Shaping a minibinder against a Xanthomonas SnoaL-like protein

How does a small protein cover a patch of aromatic and aliphatic side chains while satisfying the charges, amides and backbone groups around it? Burying hydrocarbon is favorable, but a polar group cut off from water needs a new partner. This is the problem posed by a site on a SnoaL-like domain-containing protein from Xanthomonas.

The target sequence is: MIDDEIARSCALLGHDGPATAGCGPAADSPQAAADVVRRYYAAINARDYAVAWQQWGEDGRPGQSYDAFKAGFAQTRAVKVTIGALGASDGAAGSVYQPVPVTVEATLADGTRQRFRGDYVLRRVNGVDGASAAQLRWRIDSARLKEVPAQ

The starting binder, 82 residues long, is: MILRLYHEGKEKEVRIENGTIPEGRVKFGKENEFELYRRNGKFLLRLLYIPTTVKFDTIEELIKFLKEILKIDKVEVVEVDE

In silico complex, binder last:
């Protein structure tokens, strides 16, 4: 089940083969946190909202139903994310938090272009014995993006 | 335009102005945070933790989305015409 979703995520990022473990950078690295954000936007572009939803972690999304989540993308034709420089992570209460700065360019169904800037904050559990591979992976904890002038 | 939104016993007013940068932000707790604005004769809603936009041709369509999808309890138009 989780291995199937990992394979779909890897394919969305252009990684080859049906890997059962670790495609891309090391799972606890800042680069793996950035890859969660890339998977998120790749899944949105592929209309795979289940994969996009699951990037927010097993506690689910902040207080919004899956239907509301999907409805927010109803008029989104395409999105492009550009990851900025990764800074330091921060540890707290058994978790590690990694800010991932982004610029997002969106094209709506009517051709309108929009641009957003801000940060995602990714979270993983800090080195817990007995945790599954999924529990040790980065997940989106929060996002704070603002629309900025296009071009 | 000014909308008044009621949700879970709380009330917020938001000014929706026609412009290039949204200024009509609404937050009901951590999970119900969105921006409302007008651009090129349309009403726009953006969910801040999901950076995406939904456009509506009329205020009635926007209000329907707020009530039916986002489960906002009540929406009033307090001021129109500009």
């Amino acid at each position: 089940m989780i291995d199937d979703e990992i394979a779909r995520s890897c394919a969305l990022l252009g990684h080859d083969g049906p890997a059962t473990a670790g495609c891309g950078p090391a799972a606890d690295s800042p680069q793996a946190a950035a890859d969660v954000v890339r998977r998120y936007y790749a899944a949105i572009n592929a209309r795979d909202y289940a994969v996009a939803w699951q990037q927010w972690g097993e506690d689910g999304r902040p207080g919004q139903s899956y239907d509301a989540f999907k409805a927010g993308f109803a008029q989104t034709r395409a999105v492009k994310v550009t990851i900025g420089a990764l800074g330091a992570s921060d540890g707290a209460a058994g978790s590690v938090y990694q800010p991932v700065p982004v610029t997002v360019e969106a094209t709506l169904a009517d051709g309108t272009r929009q641009r957003f800037r801000g940060d995602y904050v990714l979270r993983r559990v800090n080195g817990v014995d007995g945790a599954s591979a999924a529990q040790l992976r980065w997940r989106i904890d929060s996002a704070r993006l603002k629309e900025v002038p296009a071009q | 335009m000014i909308l008044r939104l009621y949700h879970e016993g709380k009330e917020k007013e938001v000014r929706i102005e026609n412009g290039t940068i949204p200024e009509g932000r609404v937050k009901f707790g951590k999970e119900n945070e969105f921006e409302l604005y007008r651009r090129n004769g349309k009403f726009l809603l953006r969910l801040l933790y999901i950076p995406t936009t939904v456009k509506f041709d009329t205020i009635e369509e926007l209000i329907k989305f707020l009530k039916e999808i986002l489960k906002i309890d009540k929406v009033e138009v307090v001021e129109v015409d500009e």

All structures here are computed, and changes in binding reflect a prediction model's assessment of each interface, not measurements. Each step makes substitutions in the best binder so far, called the reference, and is compared with it.

What does Pro22Leu do in a loop of the binder? Predicted binding is essentially unchanged. Neither proline nor leucine keeps a consistent contact with the target, and the starting design remains the reference.

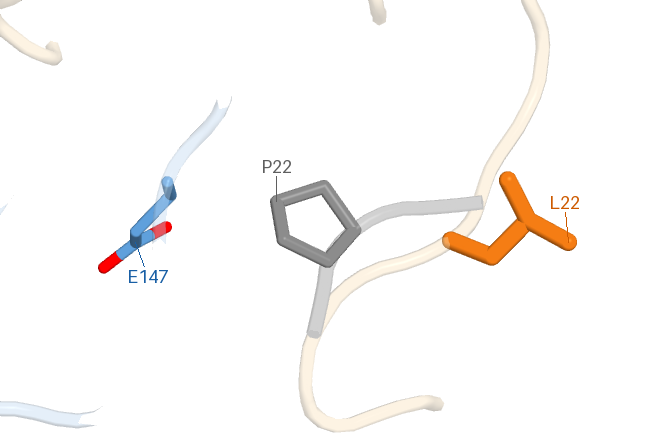
Pro22Leu is shown with target Glu147, with the old side chain gray, the new one orange and the target blue. These views use one predicted model apiece and draw its polar contacts as dashes; the description keeps to bonds found in a majority of the models.

What about Thr52Lys, in the loop facing the site? Predicted binding is greatly reduced. Binder Thr52 lies against target Gly72 and Phe73 and hydrogen-bonds to Thr76 and the Gly72 backbone. The lysine variant cannot be placed reliably, perhaps because a long, charged chain does not fit where a short hydroxyl-bearing one does.

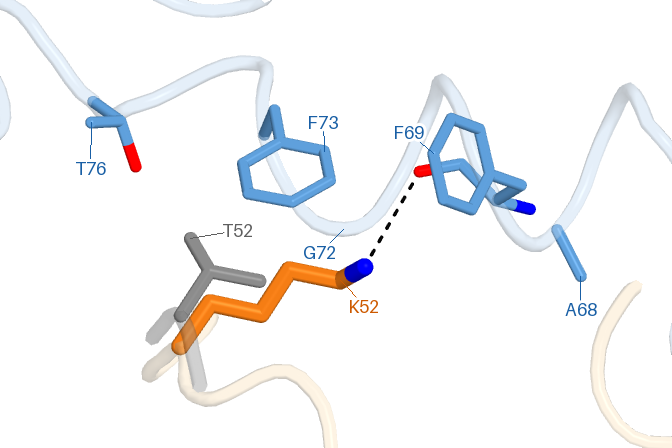
Thr52Lys is shown with target Gly72, Phe73 and Thr76.

How does Pro51Arg/Val54Ala fare? It is predicted to destabilize the complex severely. In the reference, loop residue Pro51 meets target Tyr41, Phe116 and Leu145, while Val54 on the following strand covers target Gly72. The variant has no dependable bound arrangement. Charge in a hydrophobic patch and a shortened side chain could both contribute.

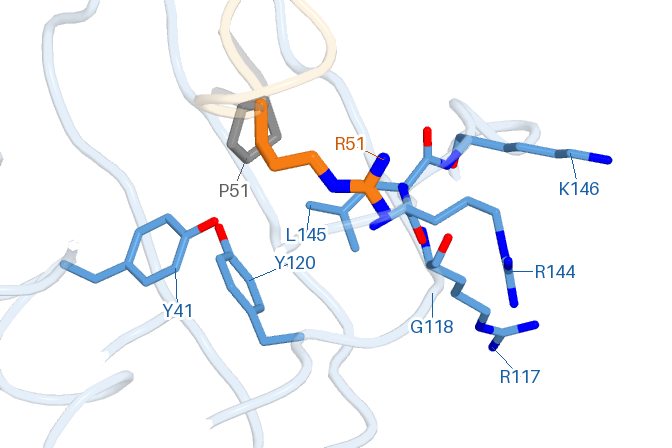
Pro51Arg, overlaid on the earlier pose, appears with target Tyr41, Tyr120 and Leu145.

What follows from Tyr49Asp/Lys55His? Predicted binding is improved, and this becomes the reference. Binder Tyr49 rests against target Trp56 and Arg61, whereas aspartate forms a salt bridge with that arginine and touches Ala143. On the binder's strand, His55 keeps lysine's backbone hydrogen bond to target Gln75 and its contact with Leu108, but gives up the Asp110 salt bridge and the Thr112 contacts. Binder Thr52 also releases target Gly72. The new charge pair may outweigh these losses, though neither substitution is isolated.

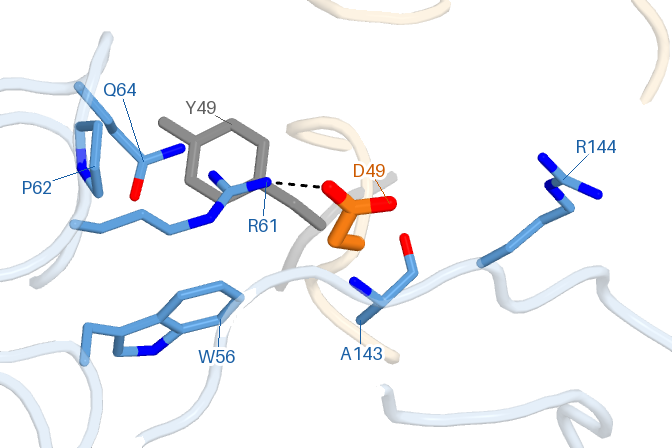
Tyr49Asp is shown with target Trp56, Arg61 and Ala143.

And if His55Ser comes next? Predicted binding is reduced, so histidine stays. Serine keeps the backbone hydrogen bond to target Gln75 and adds one from its side chain, but no longer reaches Leu108. Binder Thr53 also stops packing against target Gln114. The extra hydrogen bond apparently does not repay the lost packing.

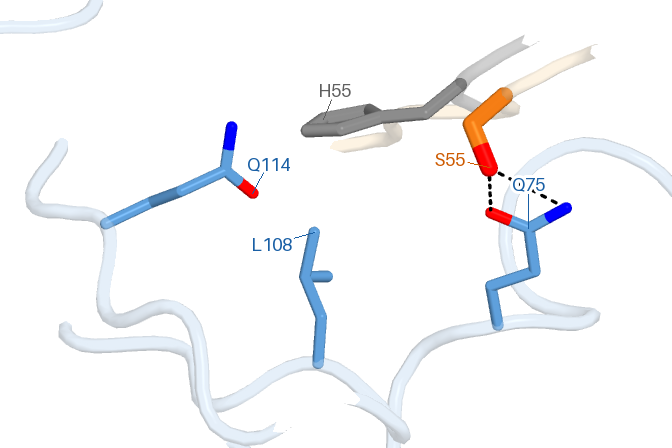
His55Ser is shown with target Gln75, Leu108 and Gln114.

What does Glu31Leu/Ile69Leu do, on a strand and the helix respectively? The pair is predicted to destabilize the complex strongly. Binder position 31 still touches target Gly63, and position 69 still touches target Ala68. Elsewhere, binder Thr53 loses its packing against target Gln114, while binder Glu33 gains a salt bridge to target Arg144 and binder Leu48 a backbone hydrogen bond to target Leu145. These contacts do not explain so large a drop.

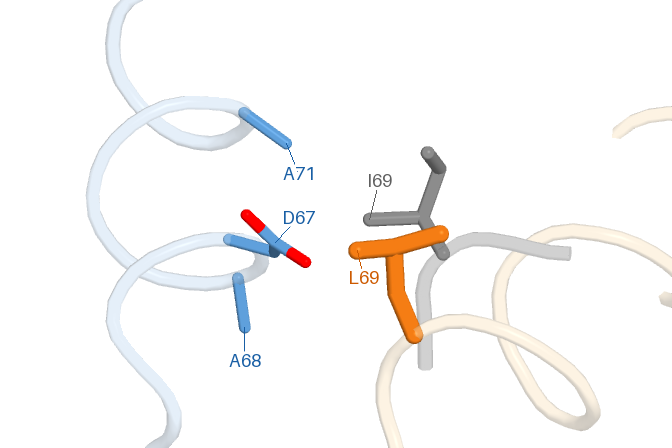
Ile69Leu is shown with target Asp67, Ala68 and Ala71.

How does the complex respond to Pro51Met/Phe65Trp? Predicted binding is reduced. Methionine keeps proline's contacts with target Phe116 and Leu145 but misses Tyr41 and Val104. On the binder's helix, tryptophan meets target Ala71 just as phenylalanine does. Binder Arg46 trades target Phe116 and the Leu145 backbone for a salt bridge with Glu147. A less well seated loop is a plausible cause, but the tryptophan may share the blame.

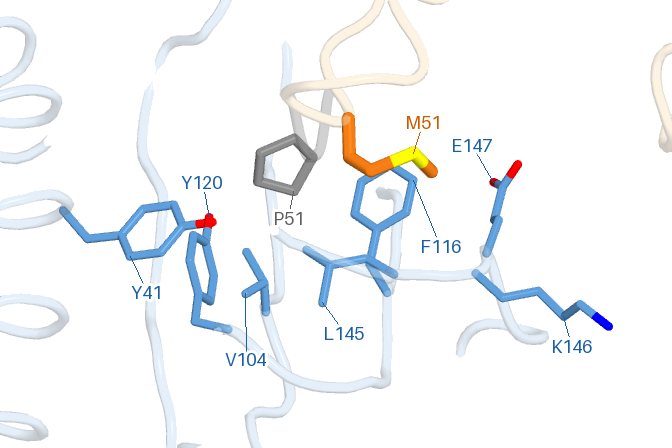
Pro51Met is shown with target Tyr41, Val104, Phe116 and Leu145.

What happens with Glu31Phe/Arg39Met, which replaces charged strand residues? Predicted binding is sharply reduced, and the binder's placement becomes uncertain. In the reference, Glu31 touches target Gly63 and Arg39 forms a salt bridge with target Glu147. Methionine cannot supply that charge, which may matter, although the phenylalanine's effect cannot be separated.

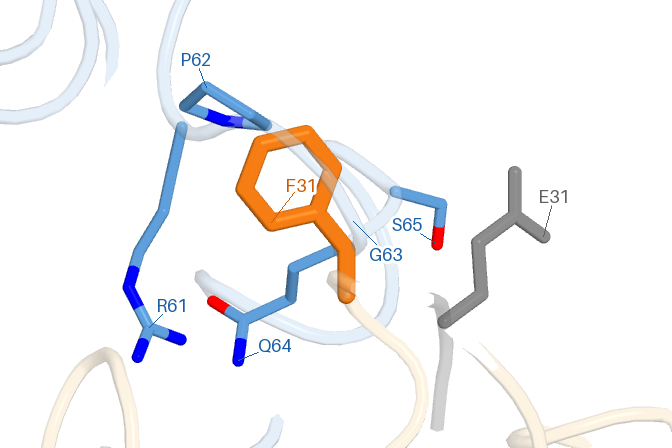
Glu31Phe, overlaid on the earlier pose, appears with target Pro62, Gly63 and Gln64.

Where does Lys30Val/Glu31Tyr lead? It leaves predicted binding about the same, and the reference stands. Valine loses the lysine's glancing contact with target Gly63, while tyrosine lies across target Pro62 and Gly63. Position 31 can therefore hold an aromatic ring, at least beside Val30, without evident benefit.

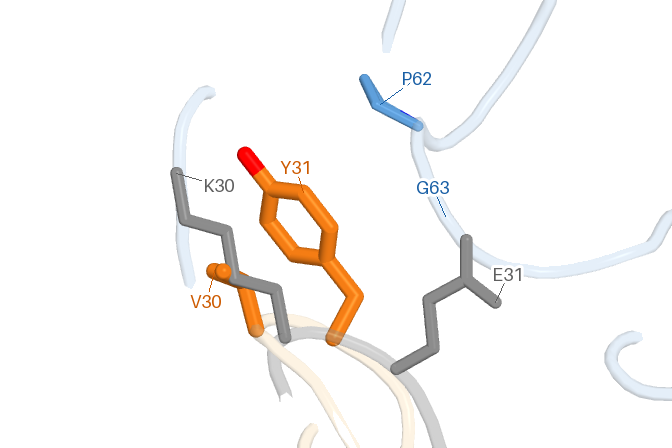
Lys30Val/Glu31Tyr appears with target Pro62 and Gly63, with the old binder overlaid on the new pose.

What does Ile50Asn do in the interface loop? It is predicted to stabilize the complex and is carried forward. Isoleucine contacts target Phe69 and Phe73, while asparagine keeps Phe73 and hydrogen-bonds to Arg61. Binder Pro51 meanwhile shifts from target Phe116 to Phe73. An amide seems to suit this border between aromatic and charged surface, since it is similar in size to isoleucine and can accept a hydrogen bond from arginine.

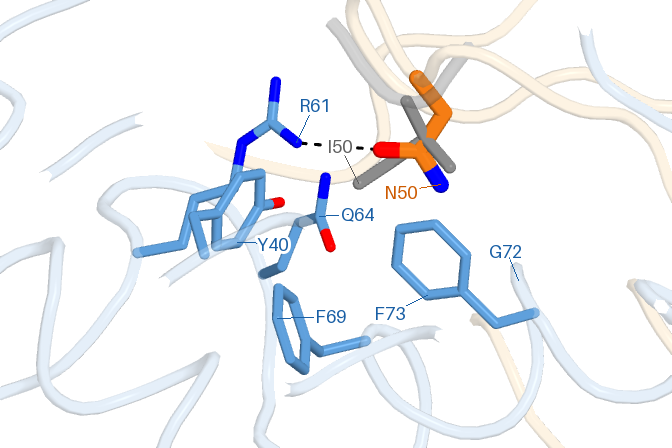
Ile50Asn is shown with target Arg61, Phe69 and Phe73.

And Asp49Gln, next door? Here predicted binding is greatly reduced. In the current reference, Asp49 lies against target Ala143 and Arg144 and hydrogen-bonds to the Leu145 backbone. Glutamine keeps Ala143 but turns toward target Trp56 and Arg61, hydrogen-bonding to the arginine as binder Asn50 loses its own bond to it. The longer, neutral side chain may be competing with its neighbor for the same partner.

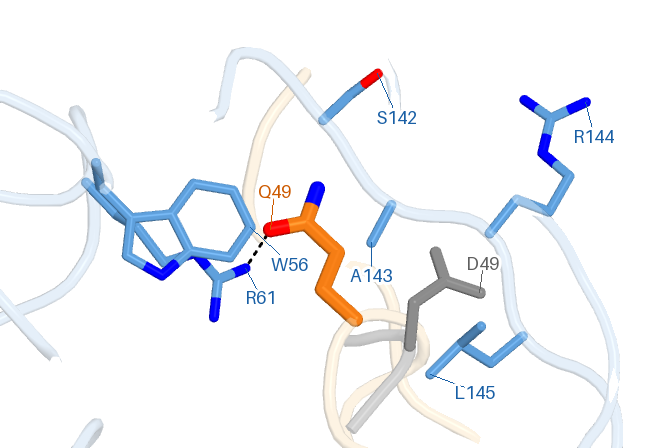
Asp49Gln is shown with target Trp56, Arg61, Arg144 and Leu145.

What comes of Asn50Ser/Thr53Gln? This step is predicted to destabilize the complex. Serine only grazes target Arg61, losing asparagine's hydrogen bond and its contact with Phe73. Further along the loop, Gln53 still hydrogen-bonds to target Gln114 but lacks threonine's packing there. Serine may be too short, though either loss could matter.

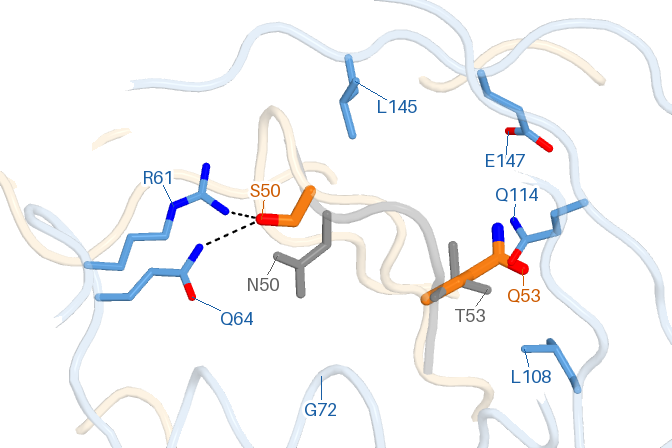
Asn50Ser/Thr53Gln is shown with target Arg61, Gln114 and Leu145.

How does Val54Ser/Ile69Arg compare? Predicted binding is reduced by a wide margin. Binder Val54 sits against target Gly72 and Gln75, which serine merely brushes. Binder Ile69 covers target Ala68 and Ala71, and arginine keeps only Ala71. Binder Leu47, Leu48 and Asn50 lose contacts too. The target's alanine- and glycine-rich helix face offers polar side chains few partners, so it probably favors a nonpolar cover.

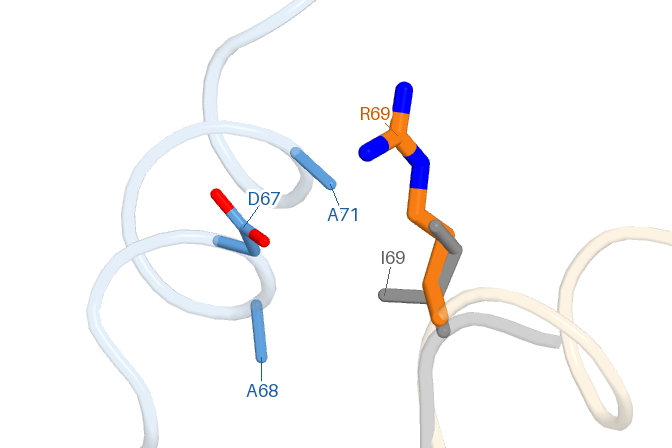
Ile69Arg is shown with target Asp67, Ala68 and Ala71.

What is the effect of Phe65Tyr, which adds a hydroxyl? It is predicted to destabilize the complex greatly. Both rings touch target Ala71, but binder Leu47 leaves target Ala68, and the binder's Leu48 backbone loses its hydrogen bond to target Arg61. Binder Asp49 moves from target Arg144 toward Trp56 and Arg61, and binder Glu33 pairs with Arg144. Accommodating the hydroxyl may disturb the fit well beyond position 65.

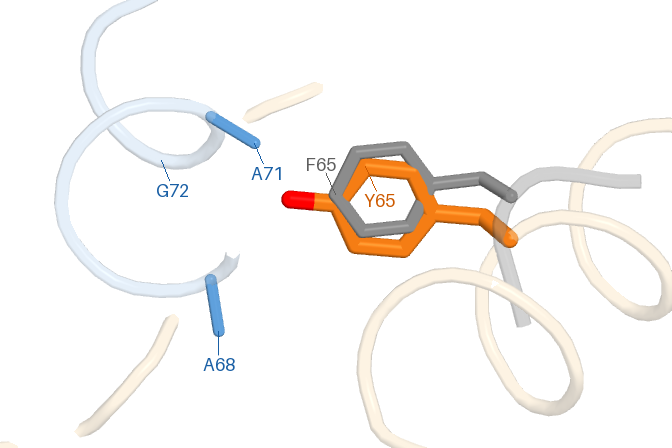
Phe65Tyr is shown with target Ala68, Ala71 and Gly72.

What about Leu47Phe/Pro51Ile? Predicted binding is much reduced. At strand position 47, phenylalanine meets target Gly72 in place of Gln64 and Ala68. Isoleucine keeps target Tyr41, Phe73 and Val104, and exchanges Leu145 for Val79 and Phe116. Binder Asp49 gains a salt bridge to target Arg61, but the hydrogen bonds made by binder Leu48 and Asp49 disappear. The added bulk may displace the loop from its polar anchors.

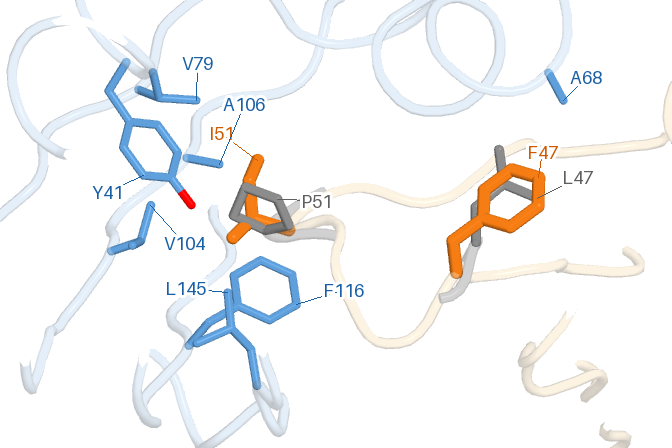
Leu47Phe/Pro51Ile is shown with target Tyr41, Ala68, Val79 and Val104.

What does Pro51Leu do on its own? Predicted binding is severely reduced. Proline nestles among target Tyr41, Phe73, Val104 and Leu145, whereas the leucine variant finds no reliable placement. Hydrophobicity alone is evidently insufficient. Proline's compact ring, which also restrains the backbone, probably both fits the patch and shapes the loop.

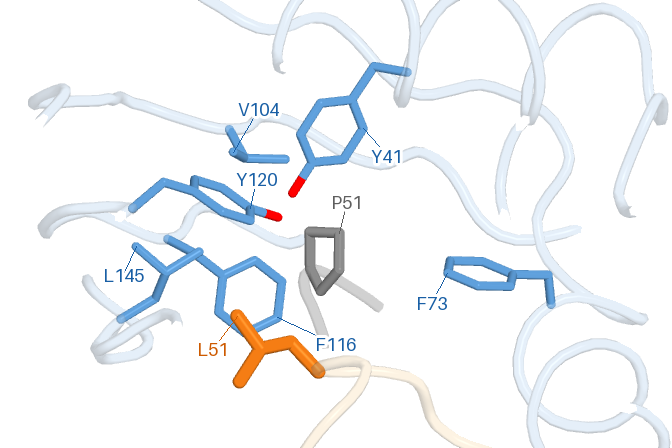
Pro51Leu is shown with target Tyr41, Phe73, Val104 and Leu145.

How does Leu44Met/Thr53Ser turn out? Predicted binding is improved, and both substitutions enter the reference. Strand position 44 stays peripheral, skimming target Leu108 instead of Gln114. Serine gives up threonine's packing against target Gln114 but hydrogen-bonds to it through both backbone and side chain. Binder Tyr37 now bonds to that glutamine too, and binder Thr52 settles against target Thr76, although binder Leu47 leaves target Ala68. The richer network around Gln114 may explain the gain, but the credit belongs to the pair.

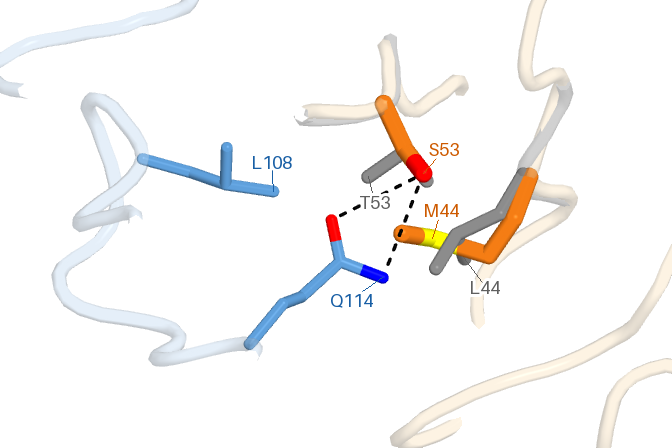
Leu44Met/Thr53Ser is shown with target Leu108 and Gln114.

What does Pro51Leu/Ile69Trp do to this reference? It is predicted to destabilize the complex heavily, leaving no trustworthy bound structure. The proline it removes contacts target Tyr41, Phe73 and Val104, and the isoleucine contacts target Ala68. Since Pro51Leu alone has a similar effect on the previous reference, this step says little about tryptophan.

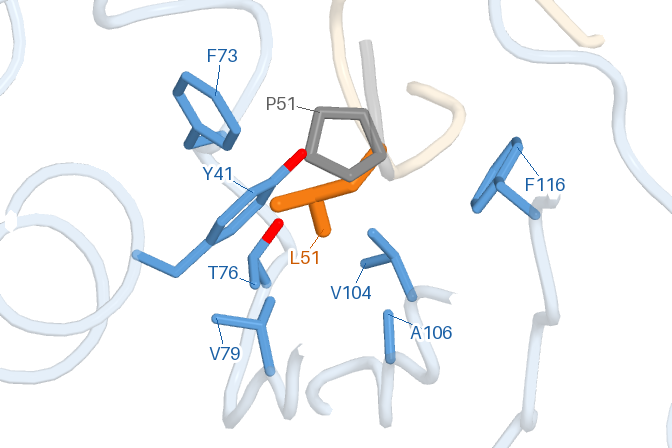
Pro51Leu is shown with target Tyr41, Phe73, Val104 and Phe116.

And Asn40Phe, in a loop at the edge of the interface? Predicted binding is reduced, so asparagine stays. It only skims target Thr112, while phenylalanine rests against that residue. The added contact does not account for the decline.

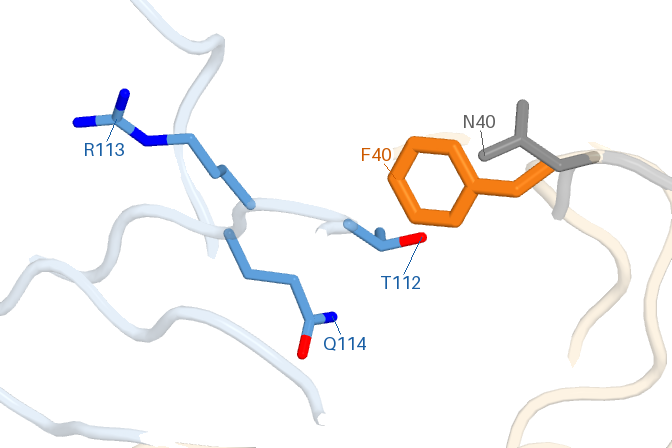
Asn40Phe is shown with target Thr112, Arg113 and Gln114.

The best design overall carries Leu44Met/Tyr49Asp/Ile50Asn/Thr53Ser/Lys55His. Its predicted binding is greatly improved over the start, and its interface is modelled with confidence.

Its sequence is: MILRLYHEGKEKEVRIENGTIPEGRVKFGKENEFELYRRNGKFMLRLLDNPTSVHFDTIEELIKFLKEILKIDKVEVVEVDE

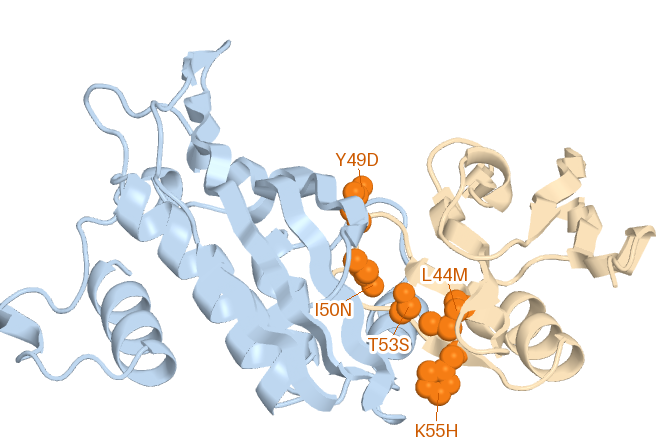
The final complex shows the target in pale blue and the binder in pale orange, with side chains that differ from the start as orange spheres.

What, then, does this target want from a binder? The predictions favor an interface centered on binder residues 48 to 55, with Pro51 against target Tyr41, Phe73 and Val104 and short polar side chains around it. Binder Asp49 reaches the target's Leu145 backbone, while Asn50 and the Leu48 backbone engage target Arg61. Binder Thr52 bonds to target Thr76, and Ser53 joins Tyr37 in holding target Gln114. At position 55, histidine, which reaches target Leu108 as well as Gln75, is favored over serine.

Around this center, the predictions favor keeping the binder's nonpolar Val54, Phe65 and Ile69 against the target helix bearing Ala68, Ala71 and Gly72. Binder Arg39 and Lys42 pair with target Glu147 and Asp110, and binder Arg46 meets target Phe116 and the Leu145 backbone, though none of these basic residues is tested alone.

The predictions disfavor replacing Pro51, placing glutamine at 49 or lysine at 52, and adding a hydroxyl to Phe65. Extra aromatic contact at the rim brings no predicted gain in these steps. A new contact is best judged by what happens to its neighbors, especially the hydrogen bonds that seat the central loop.